Mutating a minibinder against a flavodoxin oxidoreductase

The target is a 2-polyprenylphenol hydroxylase-related flavodoxin oxidoreductase.

Target sequence: MSTEIYNSENPYLPFKATIIDIKDEVKGPRPIKTFRLKVEPRFNYQPGQGCLVSVFGRGESWFTIANSPTRPDIEFSVLKTGKVTTKLHEMDVGDVVGLRGPHGRPFPVEEWKGMNILTVGGGIGQTPLRSVYQYVMDNEKDYGDLTIVYGARTSKDLVYKDELMKMIENGYNVELSIDMPEEGWKYFVGFVPDNLKRLKPNPENTIAVICGPPIMIKISLNVLKELGFKEEQVYTTLERRMKCGIGKCGRCRIEGKYVCKDGPVFRYDELSSLLEKA

Starting binder sequence: MFEIILAIIIEAMKMTREEQKEFFKQKKKDTREAARQASGAERLELEGFLDYLIYAEESVLELD

Backbone model:
């Protein structure tokens, strides 16, 4: 069915979105919060798409939508890094932001039916993956096995830690890691690509989705290649360069493409071709 | 390879931030030079090790 509620007559005119819940995901000097927004009218989207979140008087920033379209409301997870994100972290339930979207090419989750799904995340890069694995979980009869590989520097830096732990308790295959040993930590200690190498996921009939720091993505891609994954089986995102979300500002350009329109989701075979030319 | 990188991380965690920066700078420099002098499988192994040093540096210095 058509998603006309996200097609405003003016693409610069935001939807009104009210903060209805805030969760502190990571505390400390680089905090991360997850905001749940009631948007009326709610627009339709697919996993991997994002929005510009406008904080009036401060500007706007791009965020991947952090929840599956199968779930209520729209969620964003925000690392405090600049003027807009600092203001977002100061806001409370009941406050209003502007929302423009959805933007970007989504993960083609409908094409993945019948396949096994592997997500590989690092740090806040888990955000787009959460929308994917929630979608798969909510449509479990349409997919094979789900494996979630996720790591952070420390256990306190794991985004969505409580819900991921509950998923483990409920029998989902969630393979957590932290970079260094900690007292009481009973999951893998090492880098995300090392955990991936240890697990030796089967490439047969499997889609892999990798999101996180660039060096994690690079090494993880090499690991998957060594395990027999083909480039056509692997997807990633390039969301870090977004500004306008509609292909106007040029901040997200790579080799004549706008990440906000032509991505942020790319299959690796398309990305490796672009990086070879760069 | 991981055991060597973990040992490097543990050693670096005992340093000040300025010492950590110089430590990783020197480790990367030495590894790049060794890779330039190597060929074949040895070169590929050293290039892989360099990638893990970058990952380790980002982890220790909290670069995201």
């Amino acid at each position: 069915m058509s998603t006309e509620i996200y097609n405003s007559e003016n693409p610069y005119l935001p939807f009104k979105a009210t903060i209805i819940d805030i969760k502190d995901e990571v505390k400390g000097p680089r905090p991360i919060k997850t905001f749940r927004l009631k948007v009326e009218p709610r627009f339709n989207y697919q996993p991997g798409q994002g929005c510009l979140v406008s904080v009036f008087g401060r500007g706007e920033s791009w965020f991947t939508i952090a929840n599956s379209p199968t779930r209520p409301d729209i969620e964003f997870s925000v690392l405090k890094t600049g003027k807009v994100t600092t203001k977002l972290h100061e806001m409370d339930v009941g406050d209003v932001v502007g929302l423009r979207g959805p933007h970007g090419r989504p993960f083609p989750v409908e094409e993945w039916k019948g396949m096994n799904i592997l997500t590989v995340g690092g740090g806040i890069g888990q955000t787009p993956l959460r929308s994917v694995y929630q979608y798969v979980m909510d449509n479990e009869k349409d997919y094979g096995d789900l494996t979630i590989v996720y790591g952070a520097r420390t256990s306190k830096d794991l985004v969505y830690k409580d819900e991921l732990m509950k998923m483990i308790e409920n029998g989902y295959n969630v393979e957590l890691s932290i970079d260094m040993p900690e007292e009481g930590w009973k999951y893998f200690v090492g880098f995300v690509p090392d955990n991936l190498k240890r697990l030796k996921p089967n490439p047969e009939n499997t889609i892999a989705v990798i999101c996180g720091p660039p060096i994690m993505i690079k090494i993880s891609l090499n690991v998957l290649k060594e395990l027999g994954f083909k480039e056509e089986q692997v997807y990633t995102t390039l969301e870090r360069r977004m500004k306008c979300g509609i292909g106007k500002c040029g901040r997200c350009r790579i080799e004549g493409k706008y990440v906000c329109k032509d991505g942020p989701v790319f299959r690796y075979d398309e990305l490796s071709s672009l990086l070879e030319k760069a | 390879m991981f055991e060597i990188i973990l040992a490097i991380i543990i050693e670096a965690m005992k340093m000040t931030r300025e010492e950590q920066k110089e430590f990783f700078k020197q480790k990367k420099k030495d590894t790049r030079e060794a890779a330039r002098q190597a060929s074949g499988a040895e070169r590929l192994e050293l290039e892989g090790f360099l990638d893990y040093l970058i990952y380790a540096e980002e982890s220790v210095l909290e670069l995201d």

All structures and binding outcomes here are computed predictions, and none comes from an experiment.

The first mutant, Y52F+V60S, is predicted to bind far worse than the starting design, which remains the incumbent, or best design so far. In the binder's third helix, Y52 lies against target F191 and I219 and hydrogen bonds to target D194, while V60 makes no consistent contact. Phenylalanine lacks the hydroxyl for that bond, and serine may weaken the helix. The mutant cannot be placed reliably on the target, and this pair alone does not show which mutation is responsible.

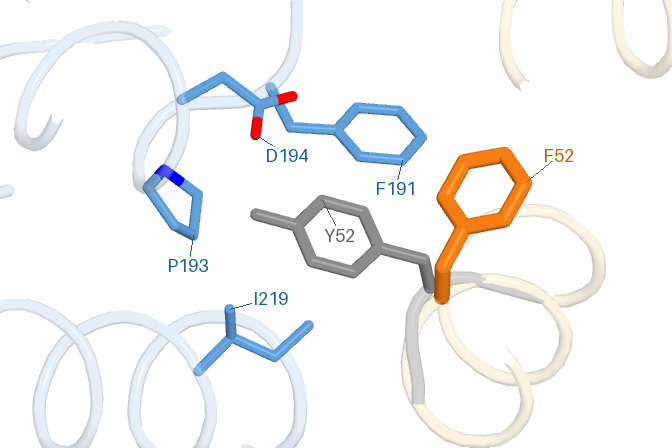
Y52F overlaid on the incumbent's pose, with the old side chain in gray, the new one in orange and target F191, P193, D194 and I219 in blue. Each close-up shows one of several predicted models, with close polar atoms joined by dashes; some don't hold up in repeat predictions, and the text doesn't count them.

With D64W, predicted binding is much worse. D64, the binder's terminal residue, forms a salt bridge with target R30. Tryptophan replaces the negative charge with a bulky ring system, and either change could be the cause, since no dependable complex emerges to tell them apart.

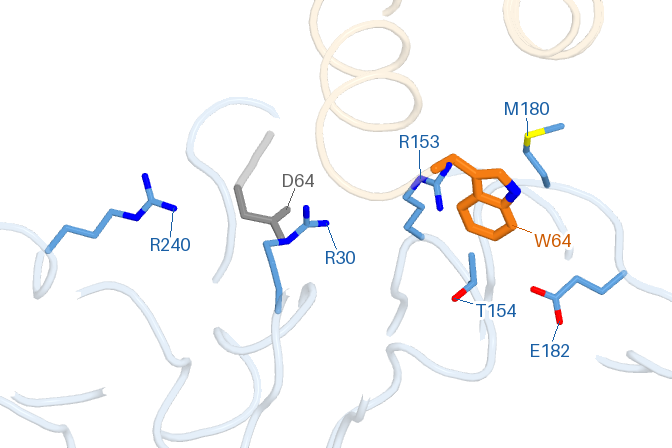
D64W overlaid on the incumbent's pose, near target R30, R153 and R240.

Y55D is predicted to bind far worse. Binder Y55 reaches from the third helix into a hydrophobic patch formed by target F191, P193, I215, M216 and I219, and hydrogen bonds to the backbone of target V192. The mutant's binding position is uncertain, but aspartate would presumably leave much of this space empty and bring a charge that is costly to bury.

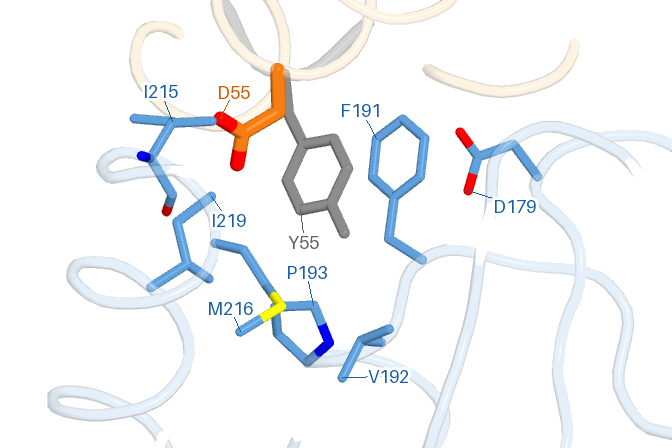
Y55D set on the incumbent's pose, among target F191, V192, P193, I215, M216 and I219.

Y52F on its own gives far worse predicted binding, with no reliable placement on the target. This mutation is therefore damaging even without V60S. Because the ring is kept and only the hydroxyl goes, the likely cause is the loss of the hydrogen bond to target D194.

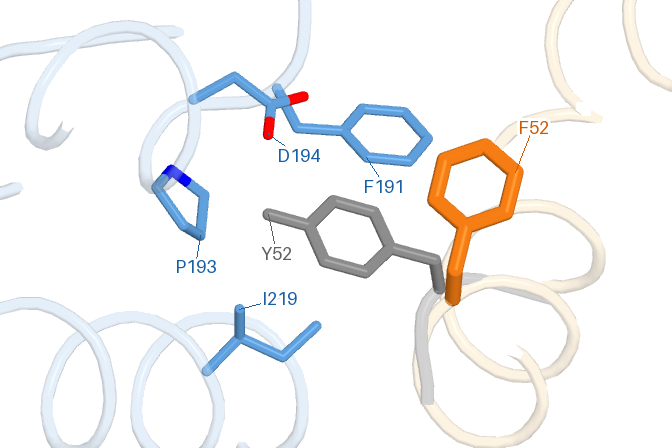
Y52F alone on the incumbent's pose, beside target F191, P193, D194 and I219.

The mutant I54F is expected to bind much worse. Binder I54, in the third helix, rests against target I215. Phenylalanine is also hydrophobic, but its larger, flat ring may fit poorly there, although the modelled complex is too uncertain to confirm a clash.

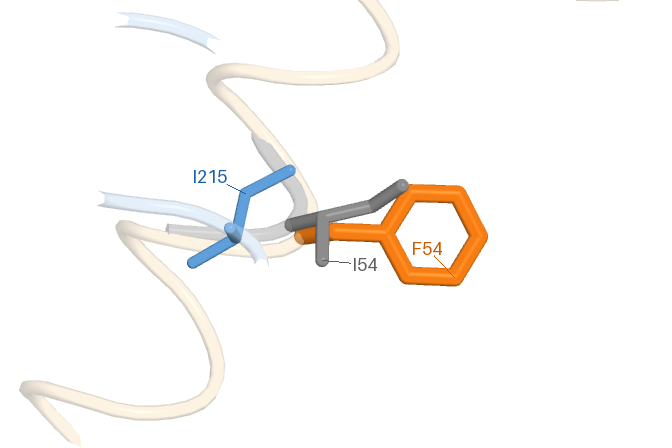
I54F overlaid on the incumbent's pose, next to target I215.

For A56L+S59N, the prediction is far worse binding. In the binder's third helix, A56 just grazes target F191, while S59 hydrogen bonds to target D179 and, through its backbone, to target R153. Both replacements are larger, so leucine could crowd the interface or asparagine could disturb the bonding geometry. No trustworthy pose results, and the effects cannot be separated.

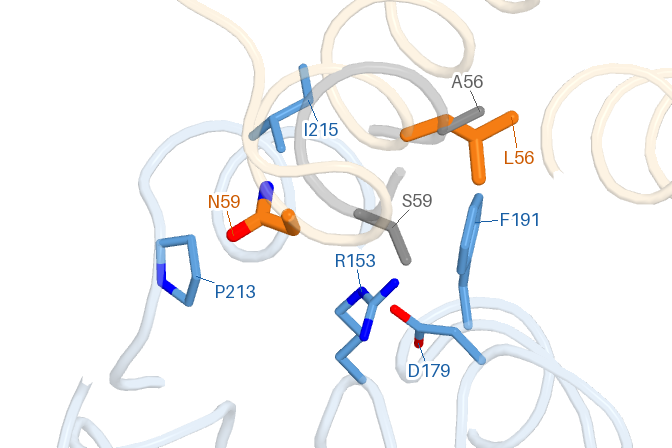
A56L+S59N on the incumbent's pose, with target R153, D179 and F191.

Y55F+A56E is predicted to bind far worse. Phenylalanine removes the hydroxyl that bonds to the backbone of target V192, and glutamate puts a long, charged side chain near target F191. Either could explain why the mutant has no well-defined position on the target.

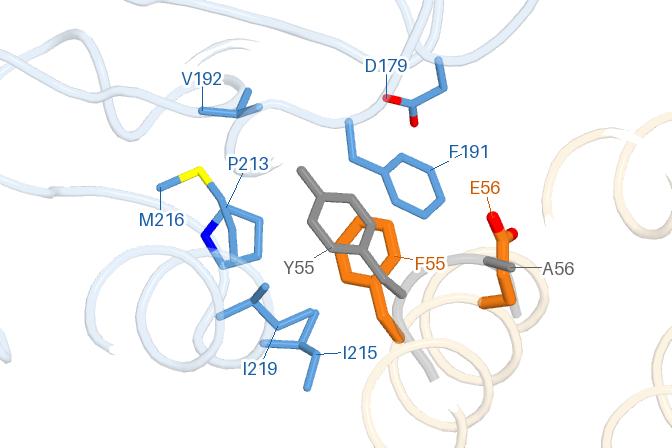
Y55F+A56E set on the incumbent's pose, near target F191, V192, I215 and M216.

Predicted binding for Y55W is much worse than for the incumbent. Tryptophan keeps the position aromatic, but it is wider than tyrosine and has no hydroxyl to offer target V192. The complex is again uncertain, so poor fit and a lost hydrogen bond both remain possible.

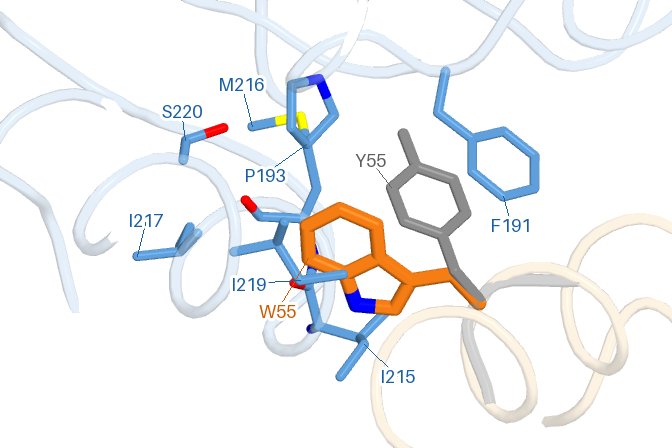
Y55W overlaid on the incumbent's pose, among target F191, P193, I215, M216 and I219.

Y55I is computed to bind far worse. Isoleucine is nonpolar, like the target patch around F191 and M216, but it is shorter than tyrosine and its side chain cannot hydrogen bond. No convincing pose is found, which suggests that hydrophobicity alone is insufficient here.

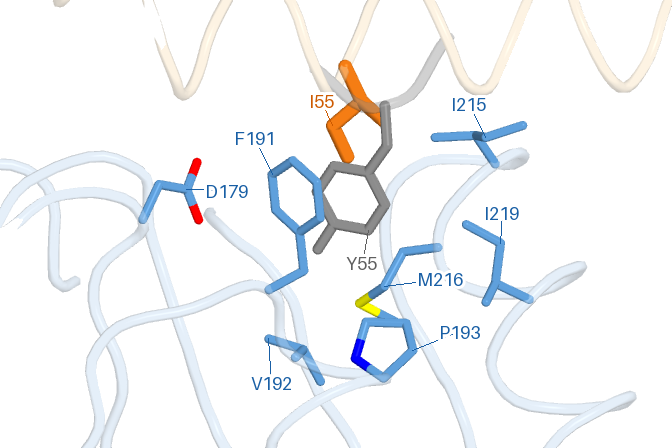
Y55I with target F191, V192, P193, I215, M216 and I219.

L6Q is predicted to bind far better and becomes the incumbent. In the binder's first helix, L6 lies against target P181, whereas Q6 only brushes target V189. These contacts do not explain so large a gain. One possibility is that a polar amide suits the backbone groups of the nearby target loops better than leucine does.

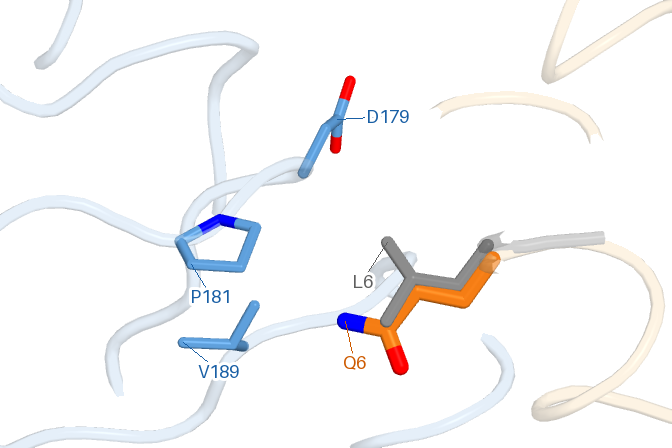
L6Q beside target D179, P181 and V189.

Adding I9L+E62N gives better predicted binding, and both mutations join L6Q in the incumbent. In the first helix, L9 touches target M180 and F191, just as I9 does. In the binder's tail, N62 stays against target R153 but gives up the salt bridge that E62 makes with it. Nearby, binder D64 gains a backbone hydrogen bond to target R30 and a contact with target P213. The tail may settle more favorably, or leucine may fit more snugly, but neither mutation can be credited alone.

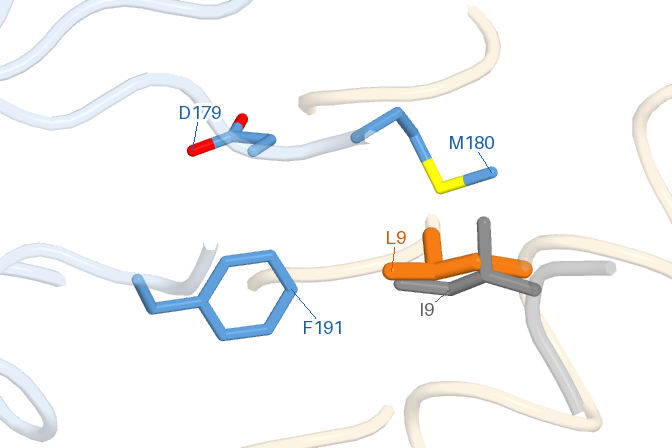
I9L with target D179, M180 and F191.

The mutant E58M is predicted to bind better, and it takes over as the incumbent. Binder E58, in the third helix, hardly reaches target P213 and I215, while M58 settles against both. A flexible nonpolar side chain probably suits this surface better than a carboxylate. The tail's contacts also shift: binder N62 gains a hydrogen bond to target R30, and binder D64 trades its backbone bond to R30 for a salt bridge and leaves target P213.

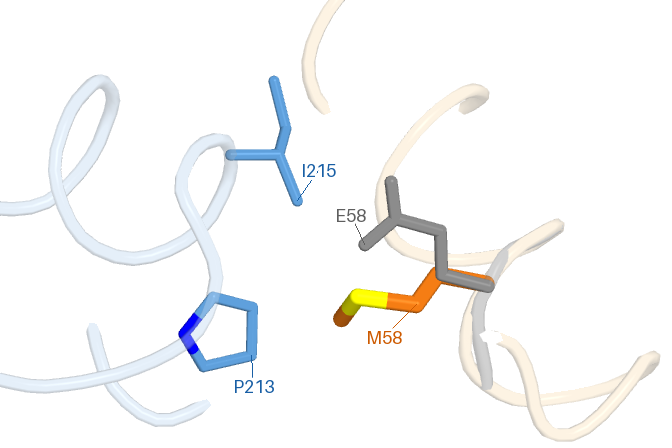
E58M next to target P213 and I215.

Y55W, now made in this incumbent, is predicted to bind far worse. This time the contacts can be compared. W55 meets the same hydrophobic target residues as tyrosine but loses the hydrogen bond to target V192. Binder M58 also loses contact with target P213, while binder M13 gains contact with target M180. Every replacement tried at position 55 lacks the tyrosine hydroxyl, which supports the inference that this bond matters along with the fit of the ring.

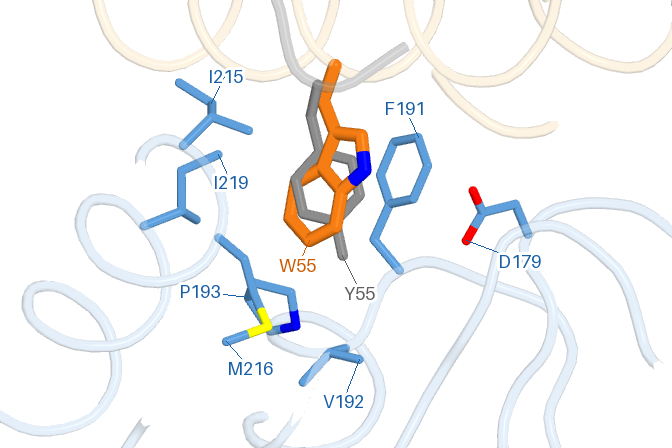
Y55W among target F191, V192, P193, I215, M216 and I219.

With I5A, predicted binding is worse. I5, in the binder's first helix, leans on target F191, which alanine scarcely reaches. Elsewhere, binder N62 loses its hydrogen bond to target R30 and binder M13 picks up target M180. Reduced hydrophobic cover over F191 is the simplest explanation.

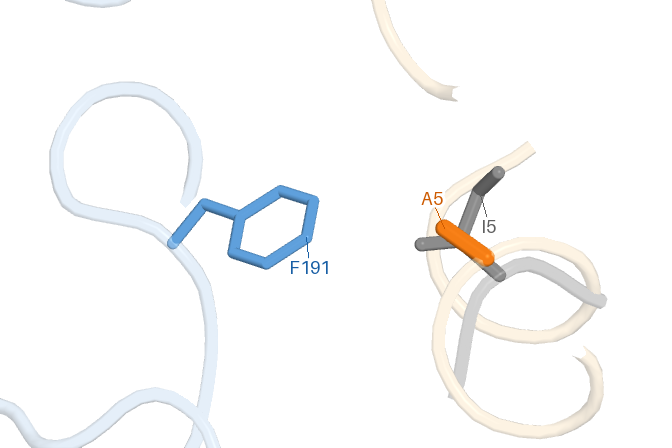
I5A beside target F191.

L9I+Y52R leaves predicted binding about the same, so the incumbent stays. Binder I9 keeps the contacts with target M180 and F191. R52 still lies along target F191 and I219, and it replaces tyrosine's hydrogen bond to target D194 with a salt bridge. In the binder's first helix, Q6 gains a hydrogen bond to the backbone of target V189, and I10 and M13 meet target P181 and M180 respectively. In its third helix, Y55 loses target I219 and A56 loses target F191. Set beside Y52F, this suggests that position 52 needs a polar partner for D194, although the backgrounds differ and the paired mutations could offset each other.

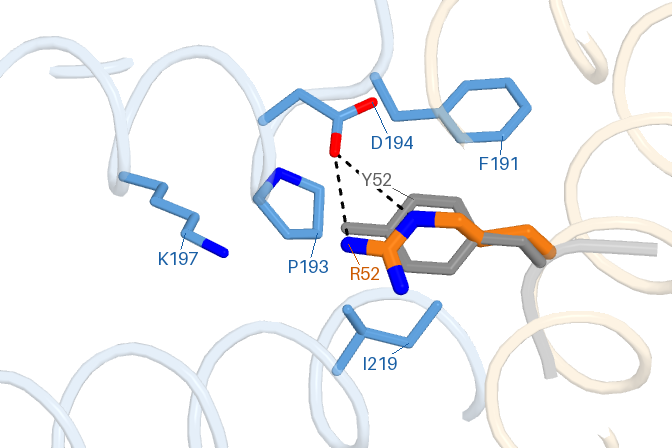
Y52R with target F191, P193, D194, K197 and I219.

F2H is predicted to bind about as well as the incumbent and is not carried forward. F2, at the start of the binder's first helix, rests on target F188, G190 and D194. Histidine gives up that packing and hydrogen bonds to D194, apparently an even exchange.

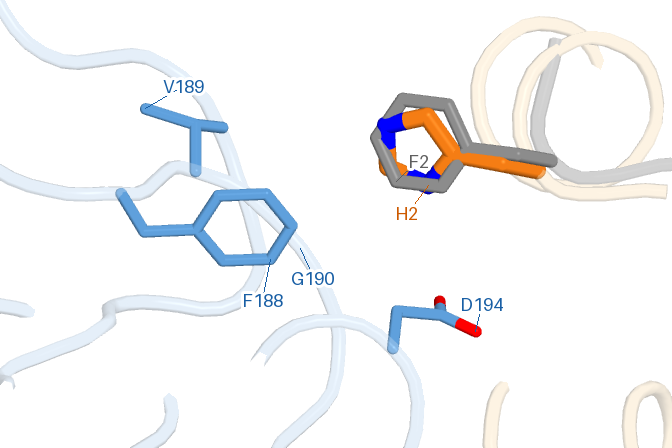
F2H near target F188, V189, G190 and D194.

The best design overall is L6Q+I9L+E58M+E62N, which is predicted to bind far better than the start and has a confidently modelled interface. In its final model, binder Q6 hydrogen bonds to the backbone of target D179, though this glutamine's partner varies between models.

Final binder sequence: MFEIIQAILIEAMKMTREEQKEFFKQKKKDTREAARQASGAERLELEGFLDYLIYAEMSVLNLD

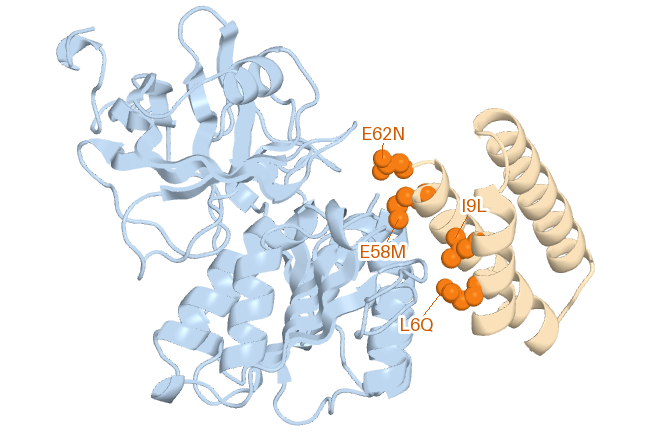
The whole final complex, with the target in pale blue, the binder in pale orange and the side chains that differ from the start as orange spheres.

Against this target, the predictions favor a binder that covers the hydrophobic surface around target F191, I215 and I219 while satisfying the polar groups beside it. The binder's third helix carries most of that interface. Position 55 favors tyrosine, whose ring fills the patch and whose hydroxyl reaches the backbone of target V192. Position 52 favors a side chain that both packs and bonds to target D194, meaning tyrosine or possibly arginine. Isoleucine at 54 and methionine at 58 extend the nonpolar cover across target I215 and P213.

In the binder's first helix, the predictions favor isoleucine at 5 and leucine or isoleucine at 9 against target F191, with glutamine at 6 and either phenylalanine or histidine at 2. Around the edge, the best design pairs binder D51 with target K218, binder S59 with target D179 and R153, and binder N62 and D64 with target R30. The predictions argue against replacing binder Y55, removing the hydroxyl of Y52, shrinking I5 to alanine, or putting a large aromatic at 54 or 64. Enlarging 56 and 59 together is also disfavored, though their separate tolerances remain unknown.